# A nanobody against the strands of a phenylacetic acid degradation-related protein

A surface made largely of β-strands poses an awkward chemical problem. Here, leucines lie among threonines, serine and glutamines, with charged residues nearby, so a binder must cover nonpolar carbon without leaving polar groups buried and unpaired. The target is a bacterial phenylacetic acid degradation-related protein, and the binder is a 126-residue nanobody. All structures and outcomes here are computed, and none is measured.

Target sequence: MSVKQEKVLQALRRQVSEQPLAPKMGLDLIEVSPGRSKVTMQTGSWCLNILGGIHGTAIFALIDEAFQAACNAYGTVAVALNMTLTFHQAPQVGEVLTAAAQELHRGGRTATYLISVTDSENRLIATCQALAYRKKERLPFLPDDAA

Starting nanobody: QVQLQESGGGLVQAGGSLRLSCAASERLSSFLFVGWFRQGPGKEREFAAAIVWVFGDTYYADSVKGRFTISRDNDKNTVYLQMNSLKPDDTAVYYCAAVRSVPDSFPLTAGDFAYWGQGTQVTVSS

Predicted complex (target, then binder):
């Protein structure tokens, strides 16, 4: 990993940890590198839906955090064009869920990602197929010597 | 306890076709990737084909692209490998494999998969 790449990842980790949504939802960025990430989310009573299960929007927030970190880890801005989410099974309330994102294909302006959400017993909770649009702009929070 | 069972292997003449099937003890929709690997004589286990179960996207090793087709049947809880235009170099034990989480890297390797079948022998004679 180059010195410039290391500085990009350090700035990204800081920005992700400091965004207001992350502490409110218990999102924790565990791993990040260009095109790859892992994020955890502590579930609990704060994210219950009307049936007493984990709200789908909470699971999506976990997925989006993993996707956002992975696709922006190159140091330039990437935004979502499409995200298709499938729920496979309900997680147990109170479980820690893990989202893992991986870039599968990198085109000229786009990249395709797969994101899985698993619980502590490695059961597949949800999957997401996402399409990122890659801009030329440098991430606005990078220090001058990172890119 | 996940069990994967391959079937459909056998002896075939070069240029011929075979269809492999893999059945599972649980719903294949509980996995992210389901696929096929193969191990030829004296070689390491290598990726052949995989499908992202819920989305249907398919991936192939260059050596089989255009000749092999992976498909799924959710109602029968089965994944298939249709192998056409078989060559003697396709002779191998073919393994069904599955995993619940995204791989650490792409392209796929055997290390990315957690659940394995016992294998079925495919022998292509010249």
């Amino acid at each position: 990993m180059s010195v410039k790449q290391e500085k990009v990842l350090q700035a990204l980790r800081r920005q992700v940890s400091e965004q207001p949504l992350a502490p409110k939802m218990g999102l924790d960025l565990i791993e990040v590198s260009p095109g790859r990430s892992k994020v955890t989310m502590q579930t609990g009573s704060w994210c219950l839906n009307i049936l007493g299960g984990i709200h789908g929007t909470a699971i999506f927030a976990l997925i989006d955090e993993a996707f956002q970190a992975a696709c922006n880890a190159y140091g330039t801005v990437a935004v979502a064009l499409n995200m298709t989410l499938t729920f496979h099974q309900a997680p147990q309330v109170g479980e820690v869920l893990t989202a893992a994102a991986q870039e599968l294909h990198r085109g000229g302006r786009t990249a395709t990602y797969l994101i899985s959400v698993t619980d502590s017993e490695n059961r597949l909770i949800a999957t997401c197929q996402a399409l990122a649009y890659r801009k030329k702009e440098r991430l606005p929070f990078l220090p001058d010597d990172a890119a | 306890q996940v069990q994967l069972q391959e079937s459909g292997g056998g002896l075939v003449q070069a240029g011929g076709s075979l269809r492999l099937s893999c059945a599972a003890s649980e719903r294949l929709s509980s996995f992210l990737f389901v696929g096929w690997f193969r191990q030829g004589p004296g070689k390491e286990r290598e990726f052949a084909a995989a499908i992202v179960w819920v989305f249907g996207d398919t991936y192939y090793a260059d050596s089989v692209k255009g000749r092999f087709t992976i498909s799924r049947d959710n109602d029968k809880n089965t994944v298939y490998l249709q192998m056409n235009s078989l060559k003697p170099d396709d002779t191998a034990v073919y393994y069904c494999a599955a995993v619940r989480s995204v791989p650490d890297s792409f392209p796929l390797t055997a290390g990315d998969f957690a659940y394995w079948g016992q294998g079925t022998q495919v022998t292509v004679s010249s």

Numbering runs sequentially along each chain and follows no antibody scheme. Mutations are always in the binder, and each variant is compared with the reference, the best design so far.

## CDR1, CDR2 and the surface around target Leu114

The p.Phe55Tyr + p.Ser101Glu variant is predicted to bind less tightly than the starting reference. In CDR2, Phe55 lies against target Thr84, Leu114, Thr127, Cys128 and Gln129, while Ser101 in CDR3 grazes target Ser116 and Thr118. The variant cannot be placed reliably, so its contacts are unknown. Burying either the new hydroxyl or the new charge could be costly.

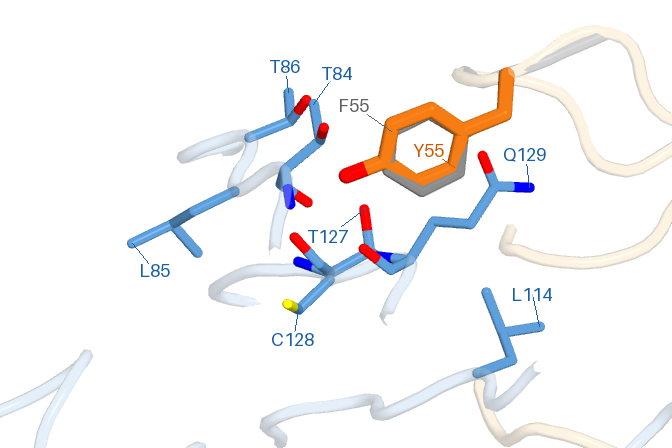
The p.Phe55Tyr mutation overlaid on the reference pose, with the old side chain gray, the new one orange and target residues, including Thr84, Leu114 and Gln129, blue. Each close-up shows one of several predicted models, with close polar atoms joined by dashes; a bond that most other predictions lack is treated as absent in the text.

Changing the binder by p.Phe33Tyr greatly impairs predicted binding. Phe33 of CDR1 rests on target Leu114, and with tyrosine no dependable binding geometry emerges. Only a hydroxyl has been added, which suggests that this spot tolerates extra length or polarity poorly.

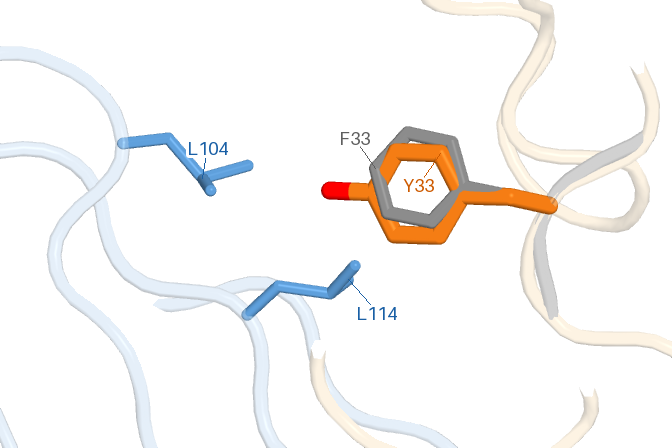
The p.Phe33Tyr mutation overlaid on the reference pose, beside target Leu104 and Leu114.

A binder carrying p.Asp57Glu is expected to bind about as strongly as the reference. Asp57 in CDR2 hydrogen-bonds to target Gln129, whereas the longer glutamate only brushes it. That bond may be worth little, and the reference stays.

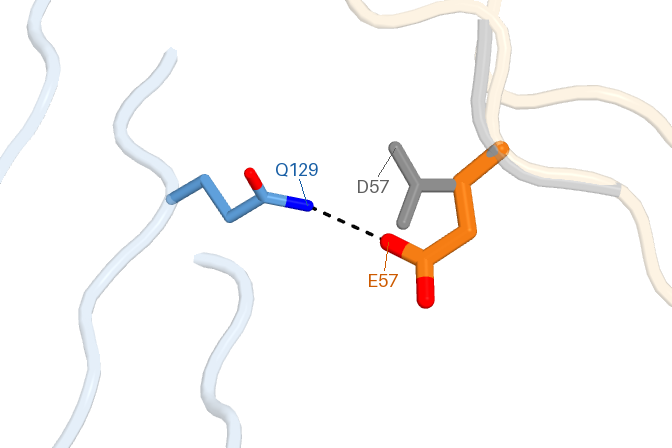
The p.Asp57Glu mutation beside target Gln129.

With p.Phe55Val, the modelled hold on the target loosens sharply. The ring that spanned target Thr84, Leu114 and Thr127 through Gln129 is gone, and the binder's placement becomes uncertain. Valine is still hydrophobic, but probably too short to cover that stretch.

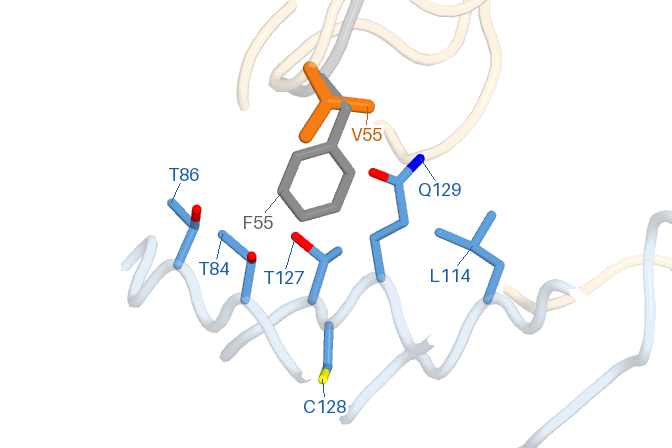
The p.Phe55Val mutation overlaid on the reference pose, near target Thr84, Thr127 and Gln129.

The p.Ser30Phe + p.Val54Asn variant is predicted to bind far less tightly. Ser30 in CDR1 hardly reaches target Leu124, and Val54 in CDR2 sits against target Thr86 and His88. No trustworthy complex results after the change. New bulk at 30, a polar amide at 54, or both could be responsible.

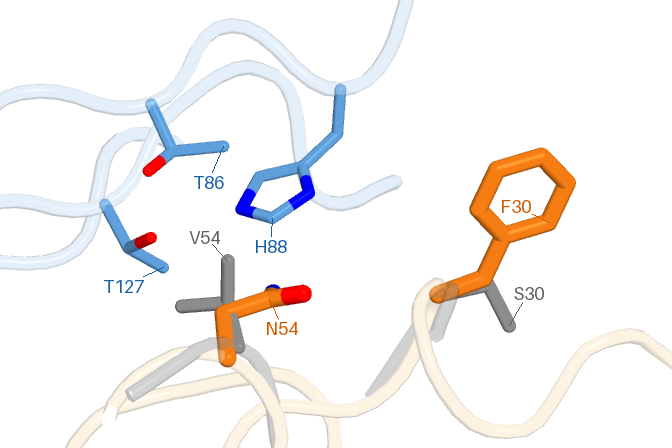
The p.Ser30Phe + p.Val54Asn mutations, with target Thr86, His88 and Thr127.

## CDR3 at target Ser116, and the neighbouring loops

Introducing p.Phe31Ser + p.Val102Ser severely impairs computed binding. Phe31 in CDR1 only skims target Leu124. Val102 in CDR3, however, nestles among target Ala100, Gln102, Leu114 and Ile115, with a backbone hydrogen bond to target Ser116. Losing that nonpolar packing is a plausible cause, but the variant has no reliable placement and the mutations cannot be separated.

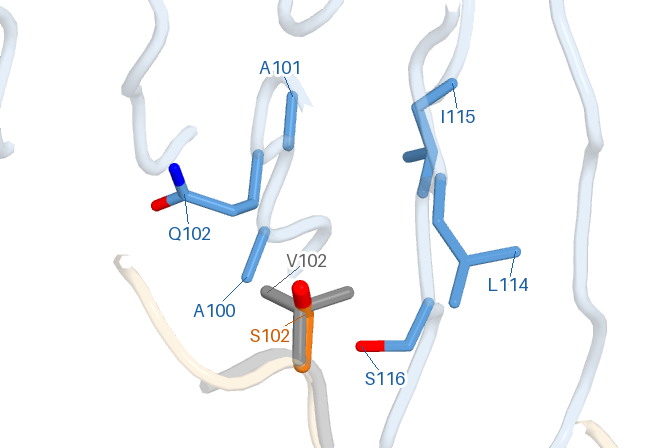
The p.Val102Ser mutation overlaid on the reference pose, near target Ala100, Leu114 and Ser116.

A binder carrying p.Leu32Val + p.Asp57Ser is expected to bind more strongly, and becomes the reference. In CDR1, Leu32 touched target Leu114 and Thr127; valine touches target Leu114 and Leu124. Ser57 keeps the hydrogen bond to target Gln129 without a charge. Elsewhere, binder Phe33, Val102 and Asp104 gain packing against target Leu104, Ser116 and Arg36, respectively. The shorter side chains may let the loops settle closer, though neither can be credited alone.

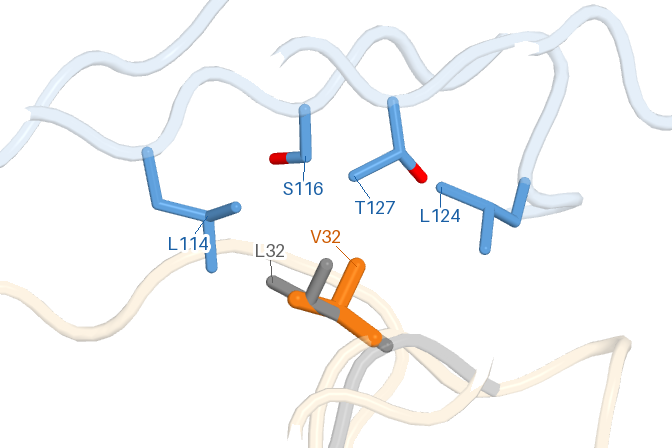
The p.Leu32Val mutation among target Leu114, Ser116, Leu124 and Thr127.

With p.Ser101Ile + p.Ser105Phe, the predicted hold loosens greatly. Both CDR3 serines made only glancing contact, Ser101 with target Ser116 and Thr118, and Ser105 with target Gln102. Their larger replacements leave the complex poorly defined. Perhaps there is little room, or the loop needs a serine to keep its shape.

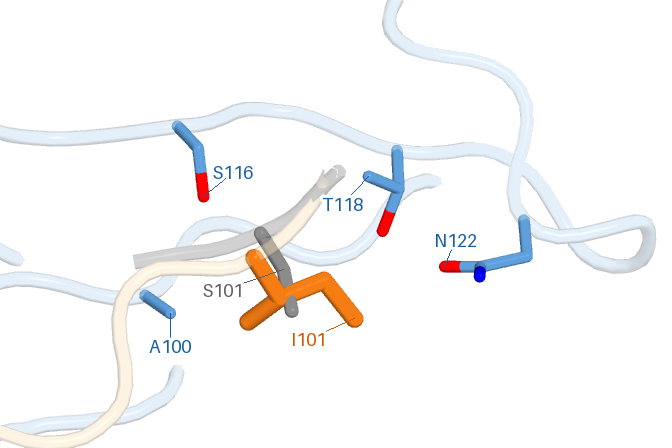
The p.Ser101Ile mutation overlaid on the reference pose, near target Ser116 and Thr118.

The p.Ser29Tyr + p.Arg100Thr variant is modelled to bind about as tightly as the reference, and is not kept. In CDR1, Tyr29 turns a marginal contact with target His88 into packing and a backbone hydrogen bond. In CDR3, Thr100 replaces arginine's packing against target Asn122 with a hydrogen bond to that residue's backbone. Meanwhile, binder Phe33 and Tyr59 lose their packing against target Leu104, which may cancel the gains.

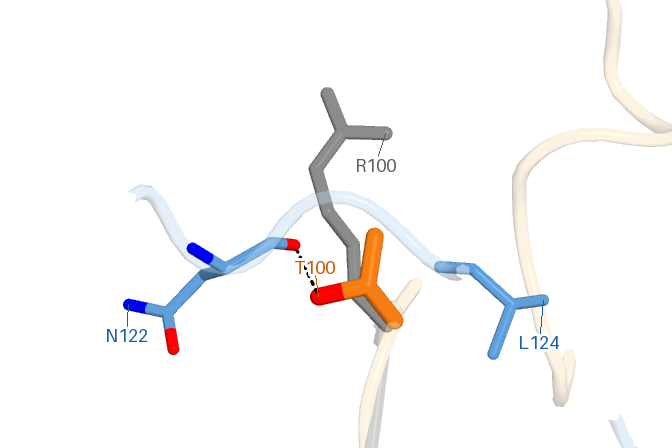
The p.Arg100Thr mutation beside target Asn122 and Leu124.

Changing the binder by p.Phe33Leu + p.Val54Ala enhances predicted binding, and both mutations are carried forward. Leu33 keeps target Leu114 but gives up target Leu104; Ala54 keeps target Thr86 and Thr127 but gives up target His88. Binder Phe55 exchanges target Leu114 for Thr86. These contacts alone do not explain the gain, although smaller nonpolar side chains may fit with less strain.

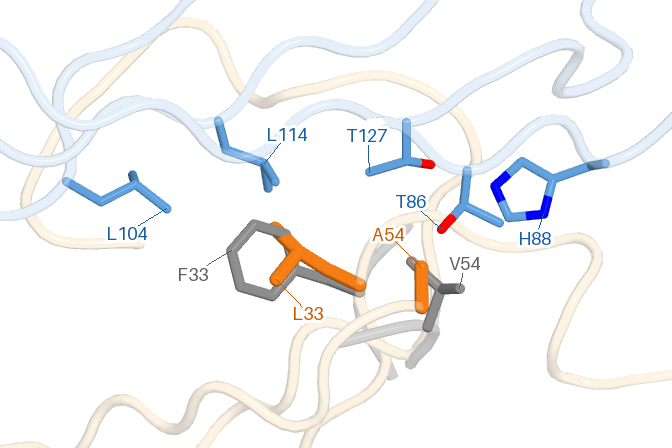
The p.Phe33Leu + p.Val54Ala mutations, with target Thr86, His88, Leu104, Leu114 and Thr127.

A binder carrying p.Val102Ala is computed to bind more strongly, and becomes the reference. Alanine retains contact with target Ala100 and Leu114 and the backbone bond to target Ser116, while shedding valine's packing against target Gln102, Ile115 and Ser116. Binder Val32 now reaches target Thr127, and binder Pro103 meets target Gln102. Removing the branch seems to let these other residues seat better.

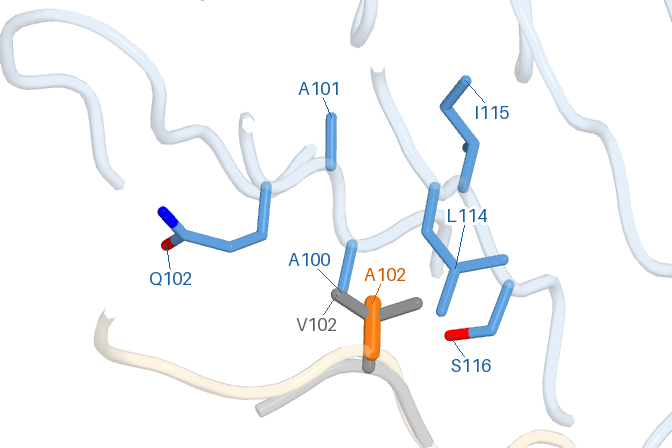
The p.Val102Ala mutation among target Ala100, Gln102, Leu114 and Ser116.

With p.Ala102Thr, the modelled hold loosens. Threonine keeps alanine's contacts, touches target Gln102, and adds hydrogen bonds to target Ala100 and Ser116. Yet binder Pro103 and Asp104 lose their packing against target Gln102 and Arg36, respectively. Threonine is β-branched like valine, so the likely lesson is that a branch here costs more than hydrogen bonds repay.

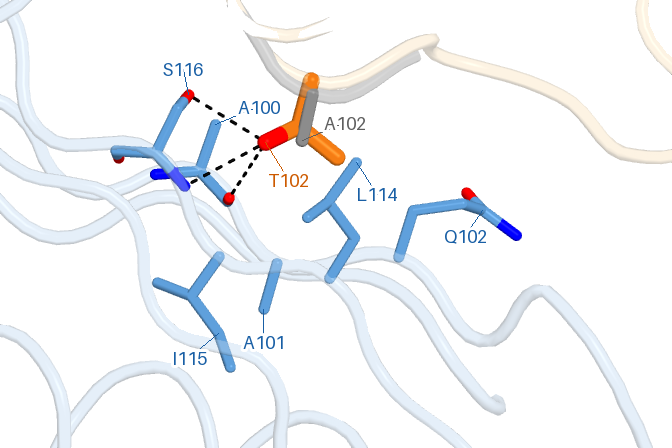
The p.Ala102Thr mutation among target Ala100, Gln102, Leu114 and Ser116.

## CDR3 beside target Arg36 and Leu104

The p.Ser105Asp + p.Phe106Tyr variant is predicted to bind about as tightly as the reference, which stands. Asp105, like the serine, scarcely meets target Gln102. Tyr106 preserves the ring's contact with target Leu104 and adds a hydrogen bond to its backbone, perhaps merely replacing one made with water.

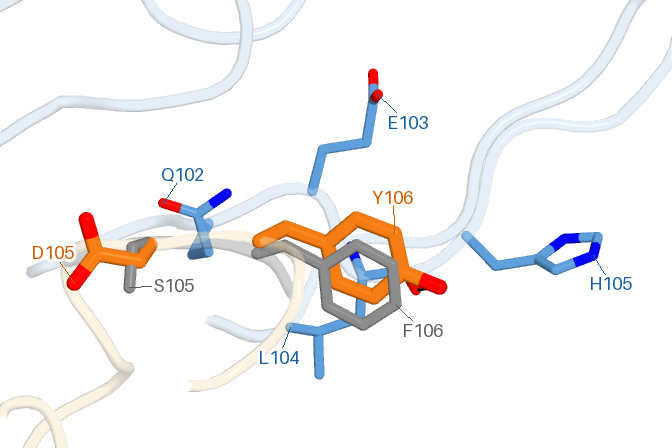
The p.Ser105Asp + p.Phe106Tyr mutations beside target Gln102 and Leu104.

Introducing p.Pro103Tyr + p.Leu108Met greatly impairs computed binding. Where Pro103 lay against target Gln102, tyrosine hydrogen-bonds to target Glu31 and contacts target Glu31, Arg36, Ser37, Lys38 and Ala100. Met108 loses leucine's faint contact with target Leu104. Binder Asp104 gains a backbone bond to target Gln102, but loses its packing against target Arg36 and its salt bridge to target Lys38. Binder Ala102 also leaves target Ala100. The new ring may displace more valuable interactions, though its effect is not isolated.

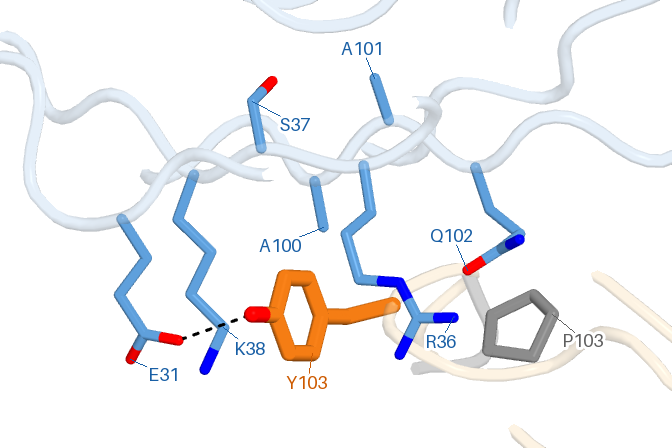
The p.Pro103Tyr mutation near target Glu31, Arg36, Lys38 and Gln102.

A binder carrying p.Phe55Leu + p.Pro103Arg is expected to bind far more weakly. In the reference, binder Phe55 covers target Thr84 through Thr86 and Thr127 through Gln129, and binder Pro103 meets target Gln102. The variant's position is too uncertain to assign contacts. Leucine lacks the flat ring, while arginine removes proline's rigidity and brings positive charge near target Arg36 and Lys38; either could hurt.

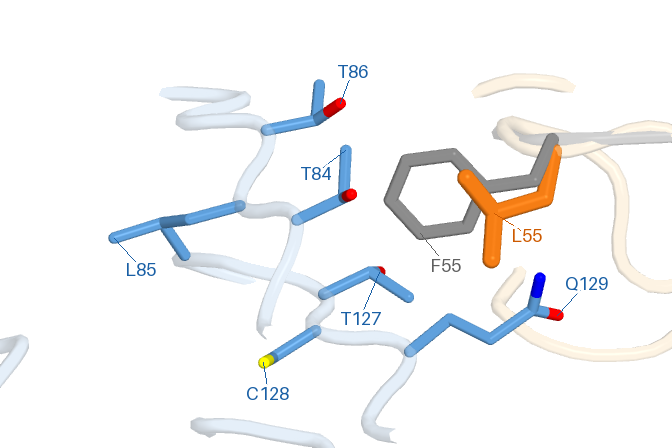
The p.Phe55Leu mutation overlaid on the reference pose, near target Thr84, Thr86, Thr127 and Gln129.

## The interface as a whole

The best design carries p.Leu32Val + p.Phe33Leu + p.Val54Ala + p.Asp57Ser + p.Val102Ala. It is predicted to bind far better than the start, with a confidently modelled interface.

Final nanobody: QVQLQESGGGLVQAGGSLRLSCAASERLSSFVLVGWFRQGPGKEREFAAAIVWAFGSTYYADSVKGRFTISRDNDKNTVYLQMNSLKPDDTAVYYCAAVRSAPDSFPLTAGDFAYWGQGTQVTVSS

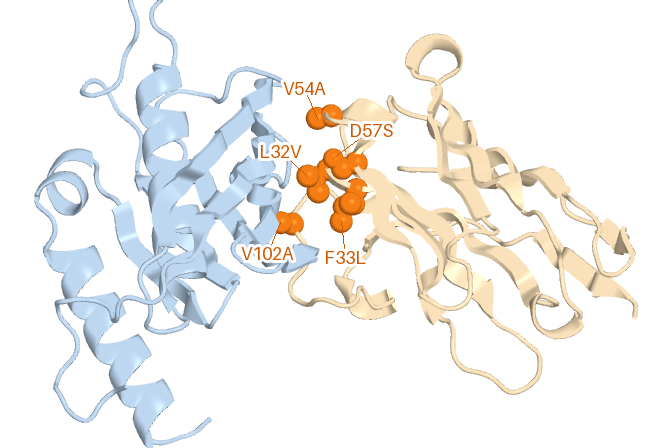
The final complex, with the target pale blue, the binder pale orange and side chains that differ from the start as orange spheres.

The predictions favor a compact aliphatic cluster over target Leu114, made of binder Val32, Leu33, Val52 and Ala102, the last also forming a backbone bond to target Ser116. In CDR2 they favor phenylalanine at 55, spanning the target strands around Thr84 and Thr127, beside a small nonpolar residue at 54 and a short hydrogen-bonding one at 57 for target Gln129. In CDR3, the favored arrangement keeps Pro103 against target Gln102, acidic Asp104 paired with target Arg36 and Lys38, and an aromatic ring at 106 on target Leu104.

The predictions disfavor tyrosine at binder position 33, β-branching at 102 and the replacements tried for Phe55. Less certainly, because these mutations came in pairs, they also disfavor a polar residue at 54, serine at 102 and added bulk at 30, 101, 103 or 105. Overall, they favor modest side chains that fit together over extra contacts made at a neighbour's expense.